Scientist: What surface does this antibody Fv cover on its target, a DUF3575 domain-containing protein from Weeksellaceae?

The target: MKKPTLMICLLLYCTAFSQQNNQLEKSIFNIQAGFVGAWINNELRLANKLALRTEVGIEPAWSVGNGSIWHPNIRIEPRFYYNLNKRAEKGLKTSNNSGNFFGIAFNYRPETVLFSNNENLKGIESFSIVPKWAIRRSFSKNFNYEAGAGLGFRHETDYGNYAESDLHLRIGYTF

The starting Fv: VH: QVQLVQSGAEVKKPGASVKVSCETSGYTLTPLQSSWVRQAPGHGLEWMGWINYEFGETNYAQKLQGRVTMTTDTSTSTAYMELRSLRSDDTAVYYCARAVDHLKGLEYWGQGTLVTVSS VL: DIQMTQSPSSVSASVGDRVTITCRASQGISSYLAWFQHKPGKAPKLLIYAADTLQSGVPSRFSGSGSGTDFTLTISSLQPEDFATYYCQQHRNSPRTFGQGTRLEIK

A model of the two together, with the target as the first chain:
């Protein structure tokens, strides 16, 4: 009577399949440079398709006719990777969280200025929530890129509320 | 050169309303925020409120809450301030001012609009 | 609300004099302070922004200093065209409060 053995094999097969290239990495660290800004981040698996990206970076801002500053951004971004199974079925890479995702970026920007070409420029404290869609791909053992777009909402302390667009274009190194 | 041109002087009776316009001309991008400031005879400058162009969000001085409405028309780069239920102590010169940069605050000012409230 | 207190309320001075006007905030405003010159029949004019930065086109005899709660506007050598009322304004917080003004009169 081999029916229990077949069930165990099917269970092991399902378990093995769910642990392979259709699973998010447990934890990954990246250094990334973008069209605007540079970032150090970690992406932590919370569930089978859900990751939490935590980032600290620097971003430029400009004052027309007065110069530019670089200021910090602290970002927390849950990411839902919805196509890992489909990519694995097609033989495409899924390691290093290579897939497509929907995310919601929560940004905090203090009024701190890190670098400036005009010492009189000041930063403005802000908080933002930016839903986005993006892709993350690996093109070698340790290199990645991310591309996507988002549109959300920014609150500037004592200056009011504004739309925020995110053109997400990054190249990075995974440790 | 950026210039702000306000509507002309007005004489009103108590209980009426007044709407002052402020049009931006010259080369510049749409300002982030438009502010309104008034000066009654014999008094200093009094901040009335601001309006953000992007979402039309407003913030008014507490003493004016309920009587003032600020609006914008981004297609003509014009800001408006309406003050209702006028009183004699609302007699003042009303200025619009615009910030292109929060660092500089009120960089550009209109010429002022005298509003006289008398019986 | 942040209260802005100017001192003195008025000053009589002669051409060539050095004039100092102070402005005190009731709580810290960092460097979010501007100085304005206001002449009768004209709109206010921005002189100093960010507490110490001279606006383009403003004569170098005007200077500002201070941070936090205590700020100073200085005119190093008074000229006839400097007869006006001077206001400080904080713009760290809403409401964007003004000082009560300092009237500068020529002796």
């Amino acid at each position: 009577m081999k029916k229990p053995t077949l069930m165990i094999c099917l269970l092991l097969y399902c378990t093995a399949f769910s642990q392979q290239n259709n699973q998010l990495e447990k934890s990954i660290f990246n250094i990334q440079a973008g069209f605007v800004g540079a970032w150090i981040n970690n992406e932590l698996r919370l569930a089978n398709k859900l990751a939490l990206r935590t980032e600290v970076g620097i971003e430029p801002a400009w004052s027309v006719g007065n110069g530019s500053i670089w200021h910090p951004n602290i970002r927390i971004e849950p990411r839902f990777y919805y196509n890992l199974n489909k990519r694995a079925e097609k033989g495409l890479k899924t390691s290093n969280n290579s897939g497509n995702f929907f995310g919601i970026a929560f940004n905090y920007r203090p009024e701190t200025v890190l670098f400036s070409n005009n010492e009189n420029l000041k930063g403005i404290e802000s908080f933002s929530i930016v839903p986005k869609w993006a892709i993350r791909r690996s093109f070698s053992k340790n290199f990645n890129y991310e591309a996507g777009a988002g549109l959300g909402f920014r609150h500037e302390t004592d200056y009011g509320n504004y739309a925020e667009s995110d053109l997400h274009l990054r190249i990075g190194y995974t440790f | 050169q950026v210039q702000l041109v306000q509507s002309g002087a007005e004489v009103k009776k108590p209980g009426a309303s007044v709407k002052v316009s402020c049009e931006t001309s010259g080369y510049t991008l749409t300002p982030l925020q438009s502010s309104w400031v008034r000066q009654a005879p014999g008094h200093g400058l009094e901040w009335m409120g601001w309006i953000n162009y992007e979402f039309g969000e407003t913030n008014y001085a507490q003493k004016l809450q309920g009587r003032v409405t600020m609006t914008t028309d981004t297609s003509t780069s014009t800001a408006y301030m309406e003050l209702r239920s006028l009183r004699s102590d609302d007699t003042a010169v009303y200025y619009c001012a615009r910030a292109v940069d929060h660092l500089k605050g009120l960089e550009y000012w209109g010429q002022g609009t005298l509003v006289t409230v008398s019986s | 609300d942040i209260q802005m207190t100017q001192s003195p309320s008025s000053v009589s001075a002669s051409v060539g004099d050095r004039v100092t006007i102070t402005c005190r905030a009731s709580q810290g405003i960092s460097s979010y302070l501007a100085w304005f010159q206001h002449k009768p029949g004209k709109a206010p004019k921005l002189l100093i922004y960010a507490a110490d930065t001279l606006q383009s086109g403003v004569p170098s005899r005007f200077s500002g200093s201070g941070s936090g709660t205590d700020f100073t506007l200085t005119i190093s050598s008074l000229q006839p065209e400097d007869f006006a009322t001077y206001y400080c304004q904080q713009h760290r917080n809403s409401p964007r409060t003004f000082g009560q003004g300092t009237r500068l009169e020529i002796k």

Colleague: It covers strands and loops that mix acidic side chains with hydrophobic and aromatic ones. HC and LC mark the binder's heavy and light chains, each numbered sequentially, and unmarked residues are the target's. HC gathers around Y159 to A163, while LC reaches E111, N120 and D158. Every structure and every effect on binding here is a computational prediction, not a measurement.

Scientist: Each step builds on the best design so far, the reference. What do HC D101G and LC S31F do?

Colleague: HC D101, in CDR-H3, hydrogen-bonds to S63, and LC S31, in CDR-L1, grazes K122. The pair ranks worse and is dropped. The complex cannot be placed reliably, so no contacts explain why.

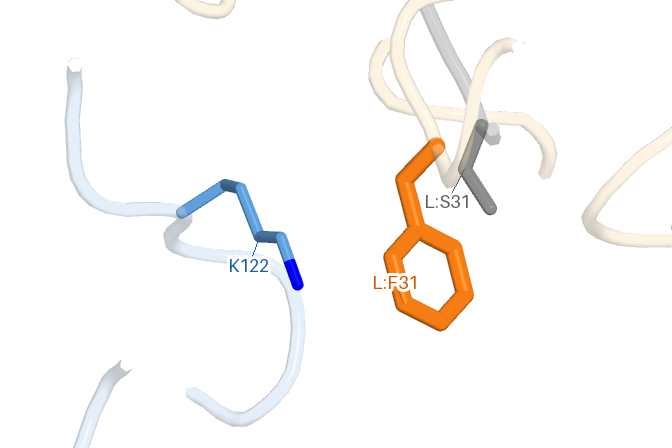
LC S31F near K122, with the old side chain gray, the new one orange and the target blue. Only one of the repeated predictions is pictured each time, with dashes for its possible hydrogen bonds; the text counts only contacts that most of the models share.

Scientist: And LC Y49M with LC T53N?

Colleague: Framework residue LC Y49 brushes N66, and LC T53, in CDR-L2, hydrogen-bonds to N120. Computed binding goes up, making this the reference. The methionine rests against K122, the asparagine bonds to the E119 backbone, and HC L103 gains A61 and W62. Better packing may outweigh hydrogen bonds lost elsewhere, though neither mutation can be credited alone.

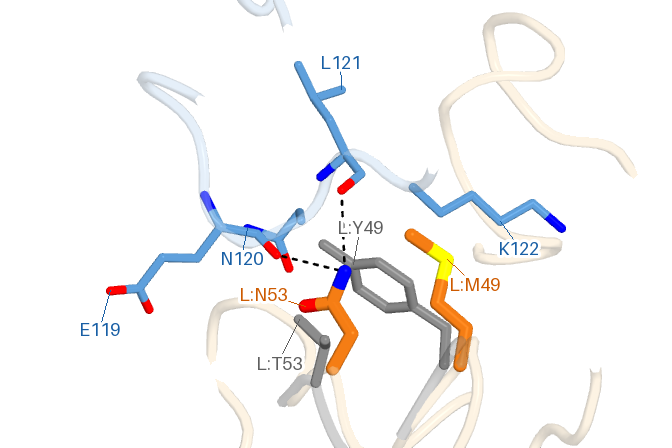
LC Y49M and LC T53N beside E119 to K122.

Scientist: What about HC V100A with LC N53D?

Colleague: HC V100, in CDR-H3, just reaches N66, and LC N53 has that E119 backbone bond. Predicted affinity decreases sharply, so both are discarded. The alanine makes no lasting contact. The aspartate bonds to the N120 backbone but puts negative charge beside E119, so repulsion plausibly contributes.

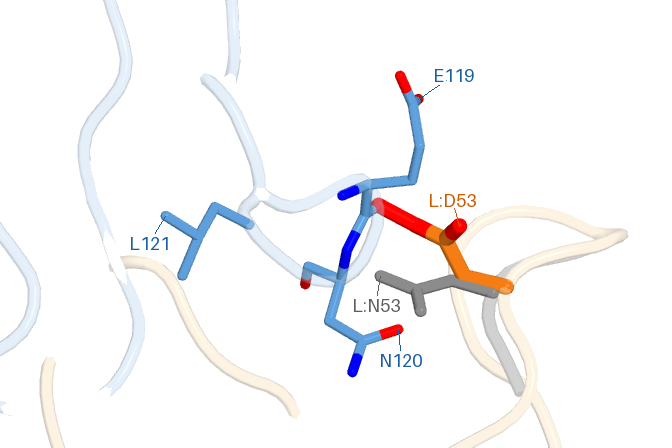
LC N53D with E119, N120 and L121.

Scientist: How does HC K104Y fare?

Colleague: This CDR-H3 lysine lies against L121. The mutant is a poorer predicted binder and is set aside. The tyrosine packs against I124, Y159 and Y162 and hydrogen-bonds to E156 and Y162, while HC H102 loses E156, Y159 and Y162. It seems to displace a useful neighbor.

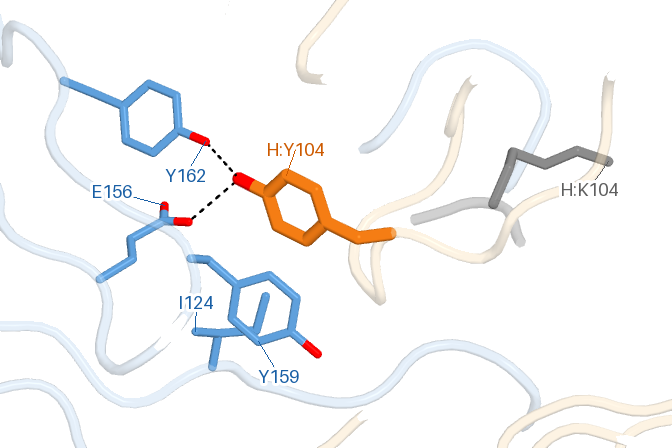
HC K104Y with I124, E156, Y159 and Y162.

Scientist: What happens with LC H91R and LC S94L?

Colleague: Both sit in CDR-L3, where the histidine skims K122 and D158 and the serine hydrogen-bonds to D158. Predicted affinity increases, and both carry forward. The arginine forms a salt bridge with D158, while the leucine has no stable partner. The charge pairing probably compensates for the serine's lost bonds, although this step cannot separate the mutations.

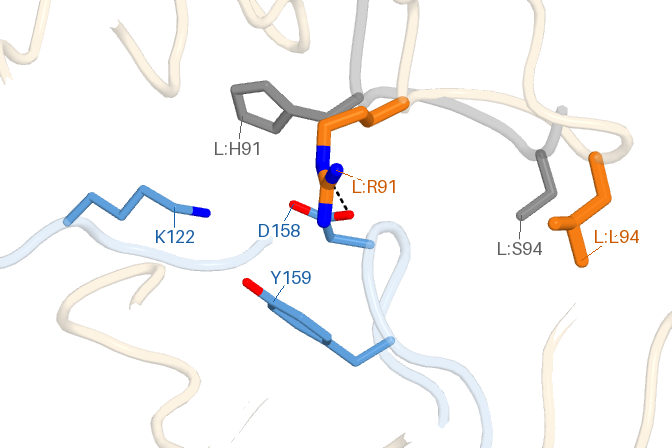
LC H91R and LC S94L with K122, D158 and Y159.

Scientist: And HC F55Y with LC Y32R?

Colleague: HC F55, in CDR-H2, covers N161 to A163. LC Y32, in CDR-L1, lies against E111, T157 and D158 and bonds to the E125 backbone. Computed binding goes down, so the reference stands. Yet the new tyrosine bonds to the A163 backbone, and the arginine forms salt bridges with E111, E125 and D158. Perhaps these cannot replace the packing of the LC Y32 ring.

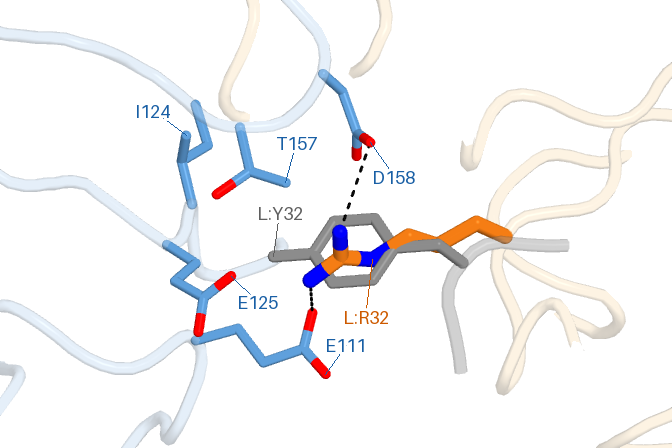
LC Y32R among E111, E125, T157 and D158.

Scientist: What of HC N52L with HC D101R?

Colleague: HC N52, in CDR-H2, hydrogen-bonds to Y162 and the Y159 backbone, and HC D101 to S63. The design ranks far worse and is dropped. No dependable binding geometry emerges, so blaming the loss of those bonds is only a guess.

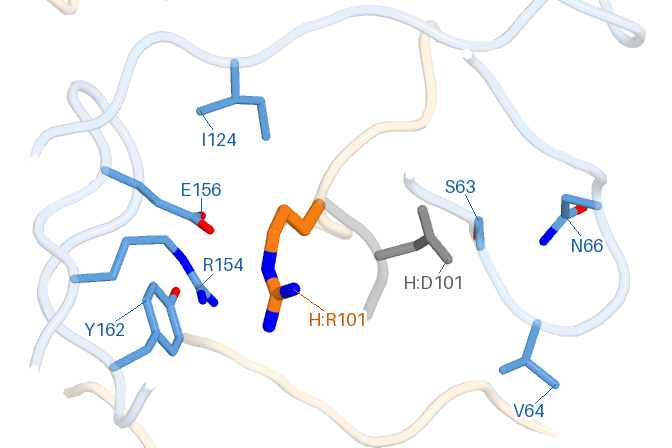
HC D101R with nearby target residues, including S63, R154 and E156.

Scientist: And LC Y32A alone?

Colleague: The tyrosine touches E111, E125, T157 and D158. Predicted affinity decreases, and tyrosine stays. Alanine holds no persistent contact, which suggests the position needs the large side chain's reach.

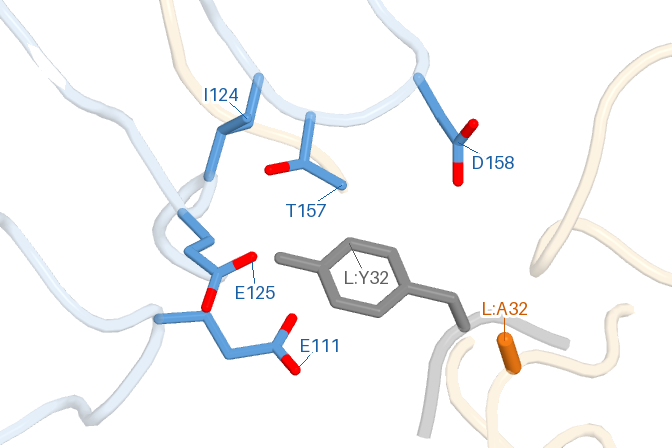
LC Y32A with E111, E125, T157 and D158.

Scientist: What does HC K104Y do on the current reference?

Colleague: The lysine still rests on L121. This time the mutant ranks better and becomes the reference. The tyrosine settles against N66, N120 and L121, leaving HC H102 its partners. Only LC H91R and LC S94L distinguish this background from the earlier one, so they apparently influence where the ring fits.

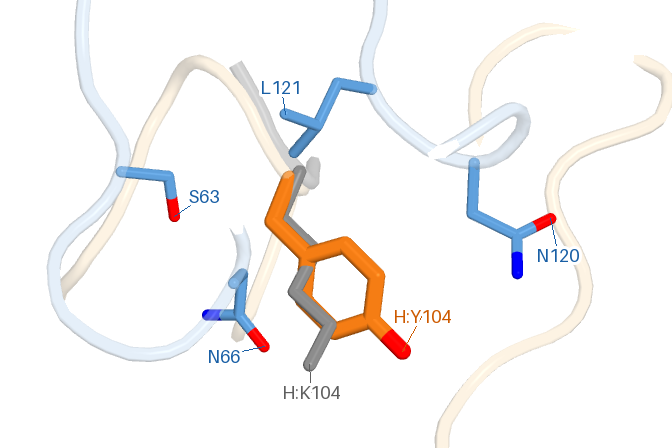
HC K104Y with S63, N66, N120 and L121.

Scientist: How about LC Y32L with LC R96M?

Colleague: LC Y32 now hydrogen-bonds to E111 and the E125 backbone and leans on T157. LC R96, in CDR-L3, forms a salt bridge with D158. Computed binding goes down steeply, and neither is kept. The binder shifts, with the leucine on K122, the methionine on Y159, and HC L103 off A61 and W62. Losing polar anchors on the acidic patch may let it slide.

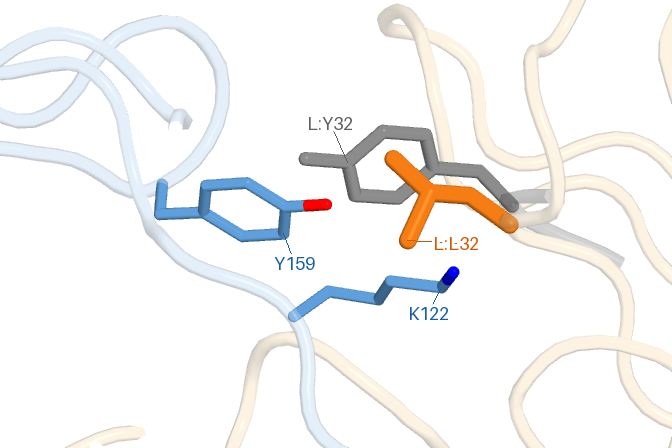
LC Y32L with K122 and Y159.

Scientist: And HC E57S?

Colleague: This CDR-H2 glutamate hydrogen-bonds to the backbone and side chain of N161. The mutant ranks worse, so glutamate remains. Serine, probably too short, makes no steady contact, and HC W50 also loses its hold on D158 and Y159.

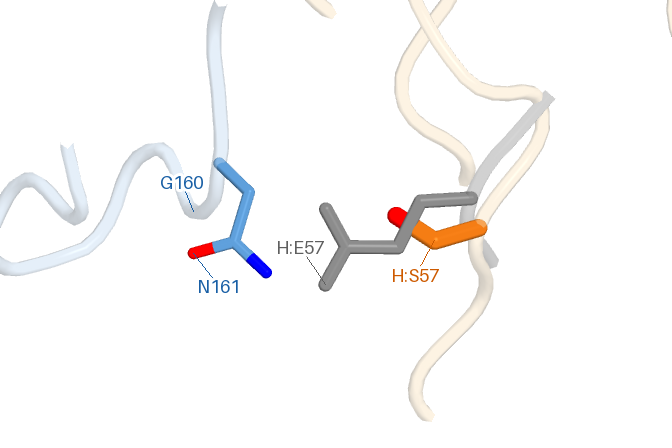
HC E57S beside G160 and N161.

Scientist: What does LC L54T do?

Colleague: The leucine, in CDR-L2, only grazes N120. Predicted affinity is essentially unchanged, and the reference stays. Threonine grazes N120 too, so the position seems peripheral.

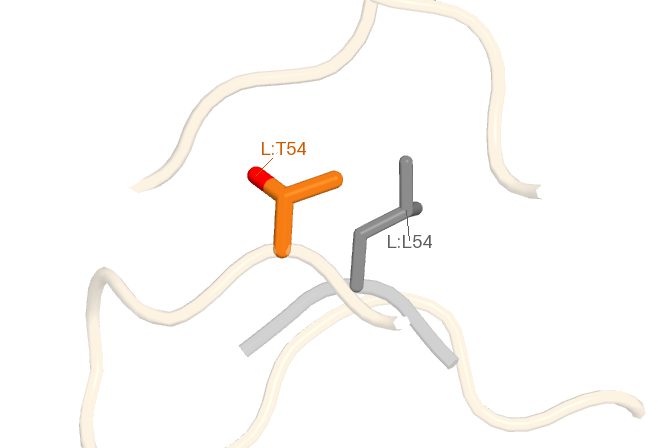
LC L54T, with no target residue close enough to draw.

Scientist: And LC Y32E with LC L94Y?

Colleague: LC Y32 engages E111, E125 and T157, while LC L94 lightly touches D158. This is a far poorer predicted binder and is discarded. The new tyrosine bonds to the D158 backbone, but the glutamate sits near E111 and D158, which likely repel it. HC W50 also loses contact with D158 to G160.

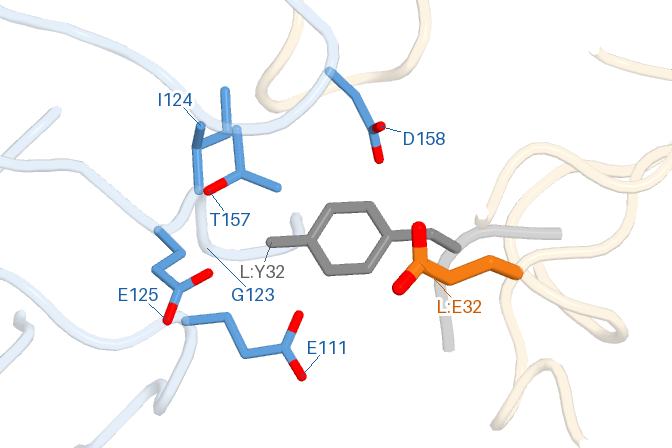
LC Y32E among E111, E125, T157 and D158.

Scientist: What about HC Y104Q with LC N53Q?

Colleague: HC Y104 covers N66, N120 and L121, and LC N53 packs against N120 and bonds to its backbone. Computed binding goes down, so neither carries forward. HC Q104 turns toward K122, G123 and I124, while LC Q53 makes only glancing contacts. A looser fit around N120 may be responsible.

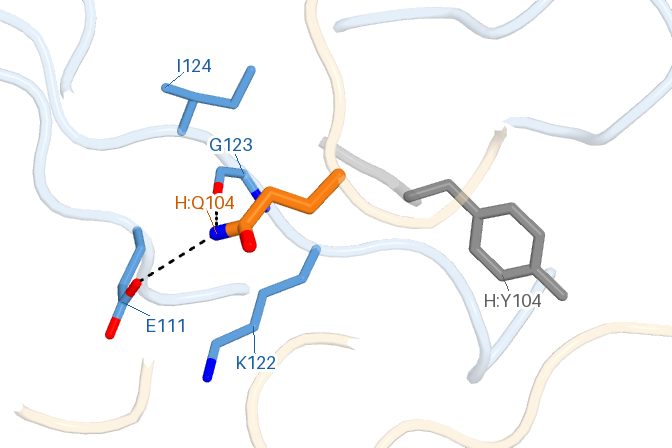
HC Y104Q with E111, K122, G123 and I124.

Scientist: And HC L103V with LC N53V?

Colleague: HC L103, in CDR-H3, nestles against A61, W62, S63 and I69 and shares a backbone hydrogen bond with K122. LC N53 holds the N120 backbone. The pair ranks worse and is dropped. HC V103 loses I69 and the K122 bond, and LC V53 touches N120 and K122 without hydrogen bonding. Either loss could matter.

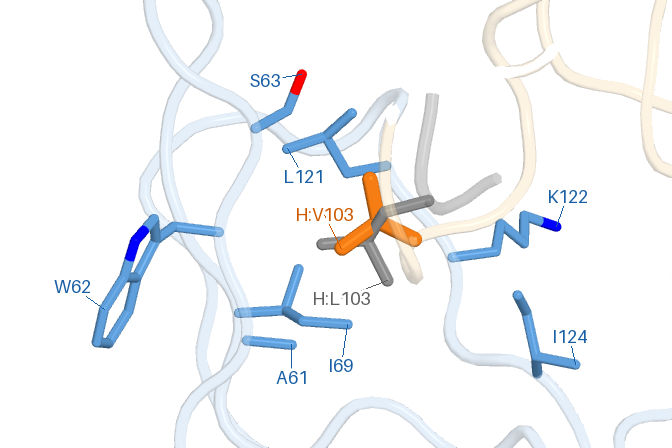
HC L103V with A61, W62, S63, I69 and K122.

Scientist: Which design is best overall?

Colleague: The one carrying HC K104Y plus LC Y49M, T53N, H91R and S94L. It is a far better predicted binder than the start, with a confidently modelled interface.

Its sequence: VH: QVQLVQSGAEVKKPGASVKVSCETSGYTLTPLQSSWVRQAPGHGLEWMGWINYEFGETNYAQKLQGRVTMTTDTSTSTAYMELRSLRSDDTAVYYCARAVDHLYGLEYWGQGTLVTVSS VL: DIQMTQSPSSVSASVGDRVTITCRASQGISSYLAWFQHKPGKAPKLLIMAADNLQSGVPSRFSGSGSGTDFTLTISSLQPEDFATYYCQQRRNLPRTFGQGTRLEIK

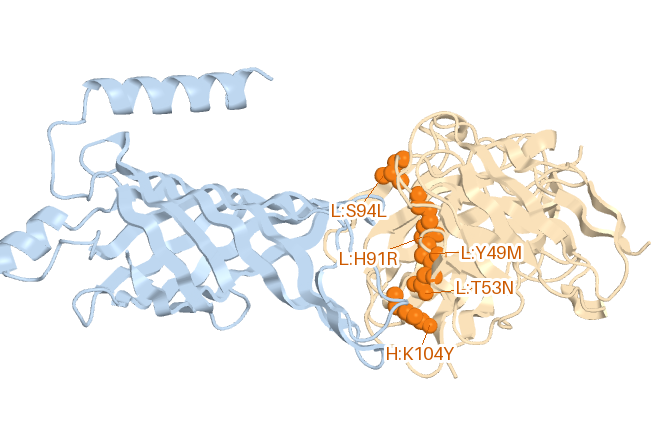
The final complex, with the target pale blue, the binder pale orange and the mutated side chains as orange spheres.

Scientist: So what does this target want from a binder?

Colleague: The predictions favor arginines at LC 91 and 96 facing D158, and tyrosine at LC 32, where packing with hydrogen bonding appears to beat charge alone. Around N120 they favor asparagine at LC 53 and, given the mutated CDR-L3, tyrosine at HC 104. Leucine at HC 103 suits the patch around W62 and I69, and a long polar glutamate at HC 57 reaches N161. The best design also keeps aromatic HC W50 and HC F55 over Y159 to A163, with hydrogen bonds from HC N52, HC D101 and HC H102.

Many of these preferences come from paired mutations and remain tentative. Still, the predictions argue against acids at LC 32 or 53, shortening side chains that just reach their partners, and adding contacts at a neighbor's expense.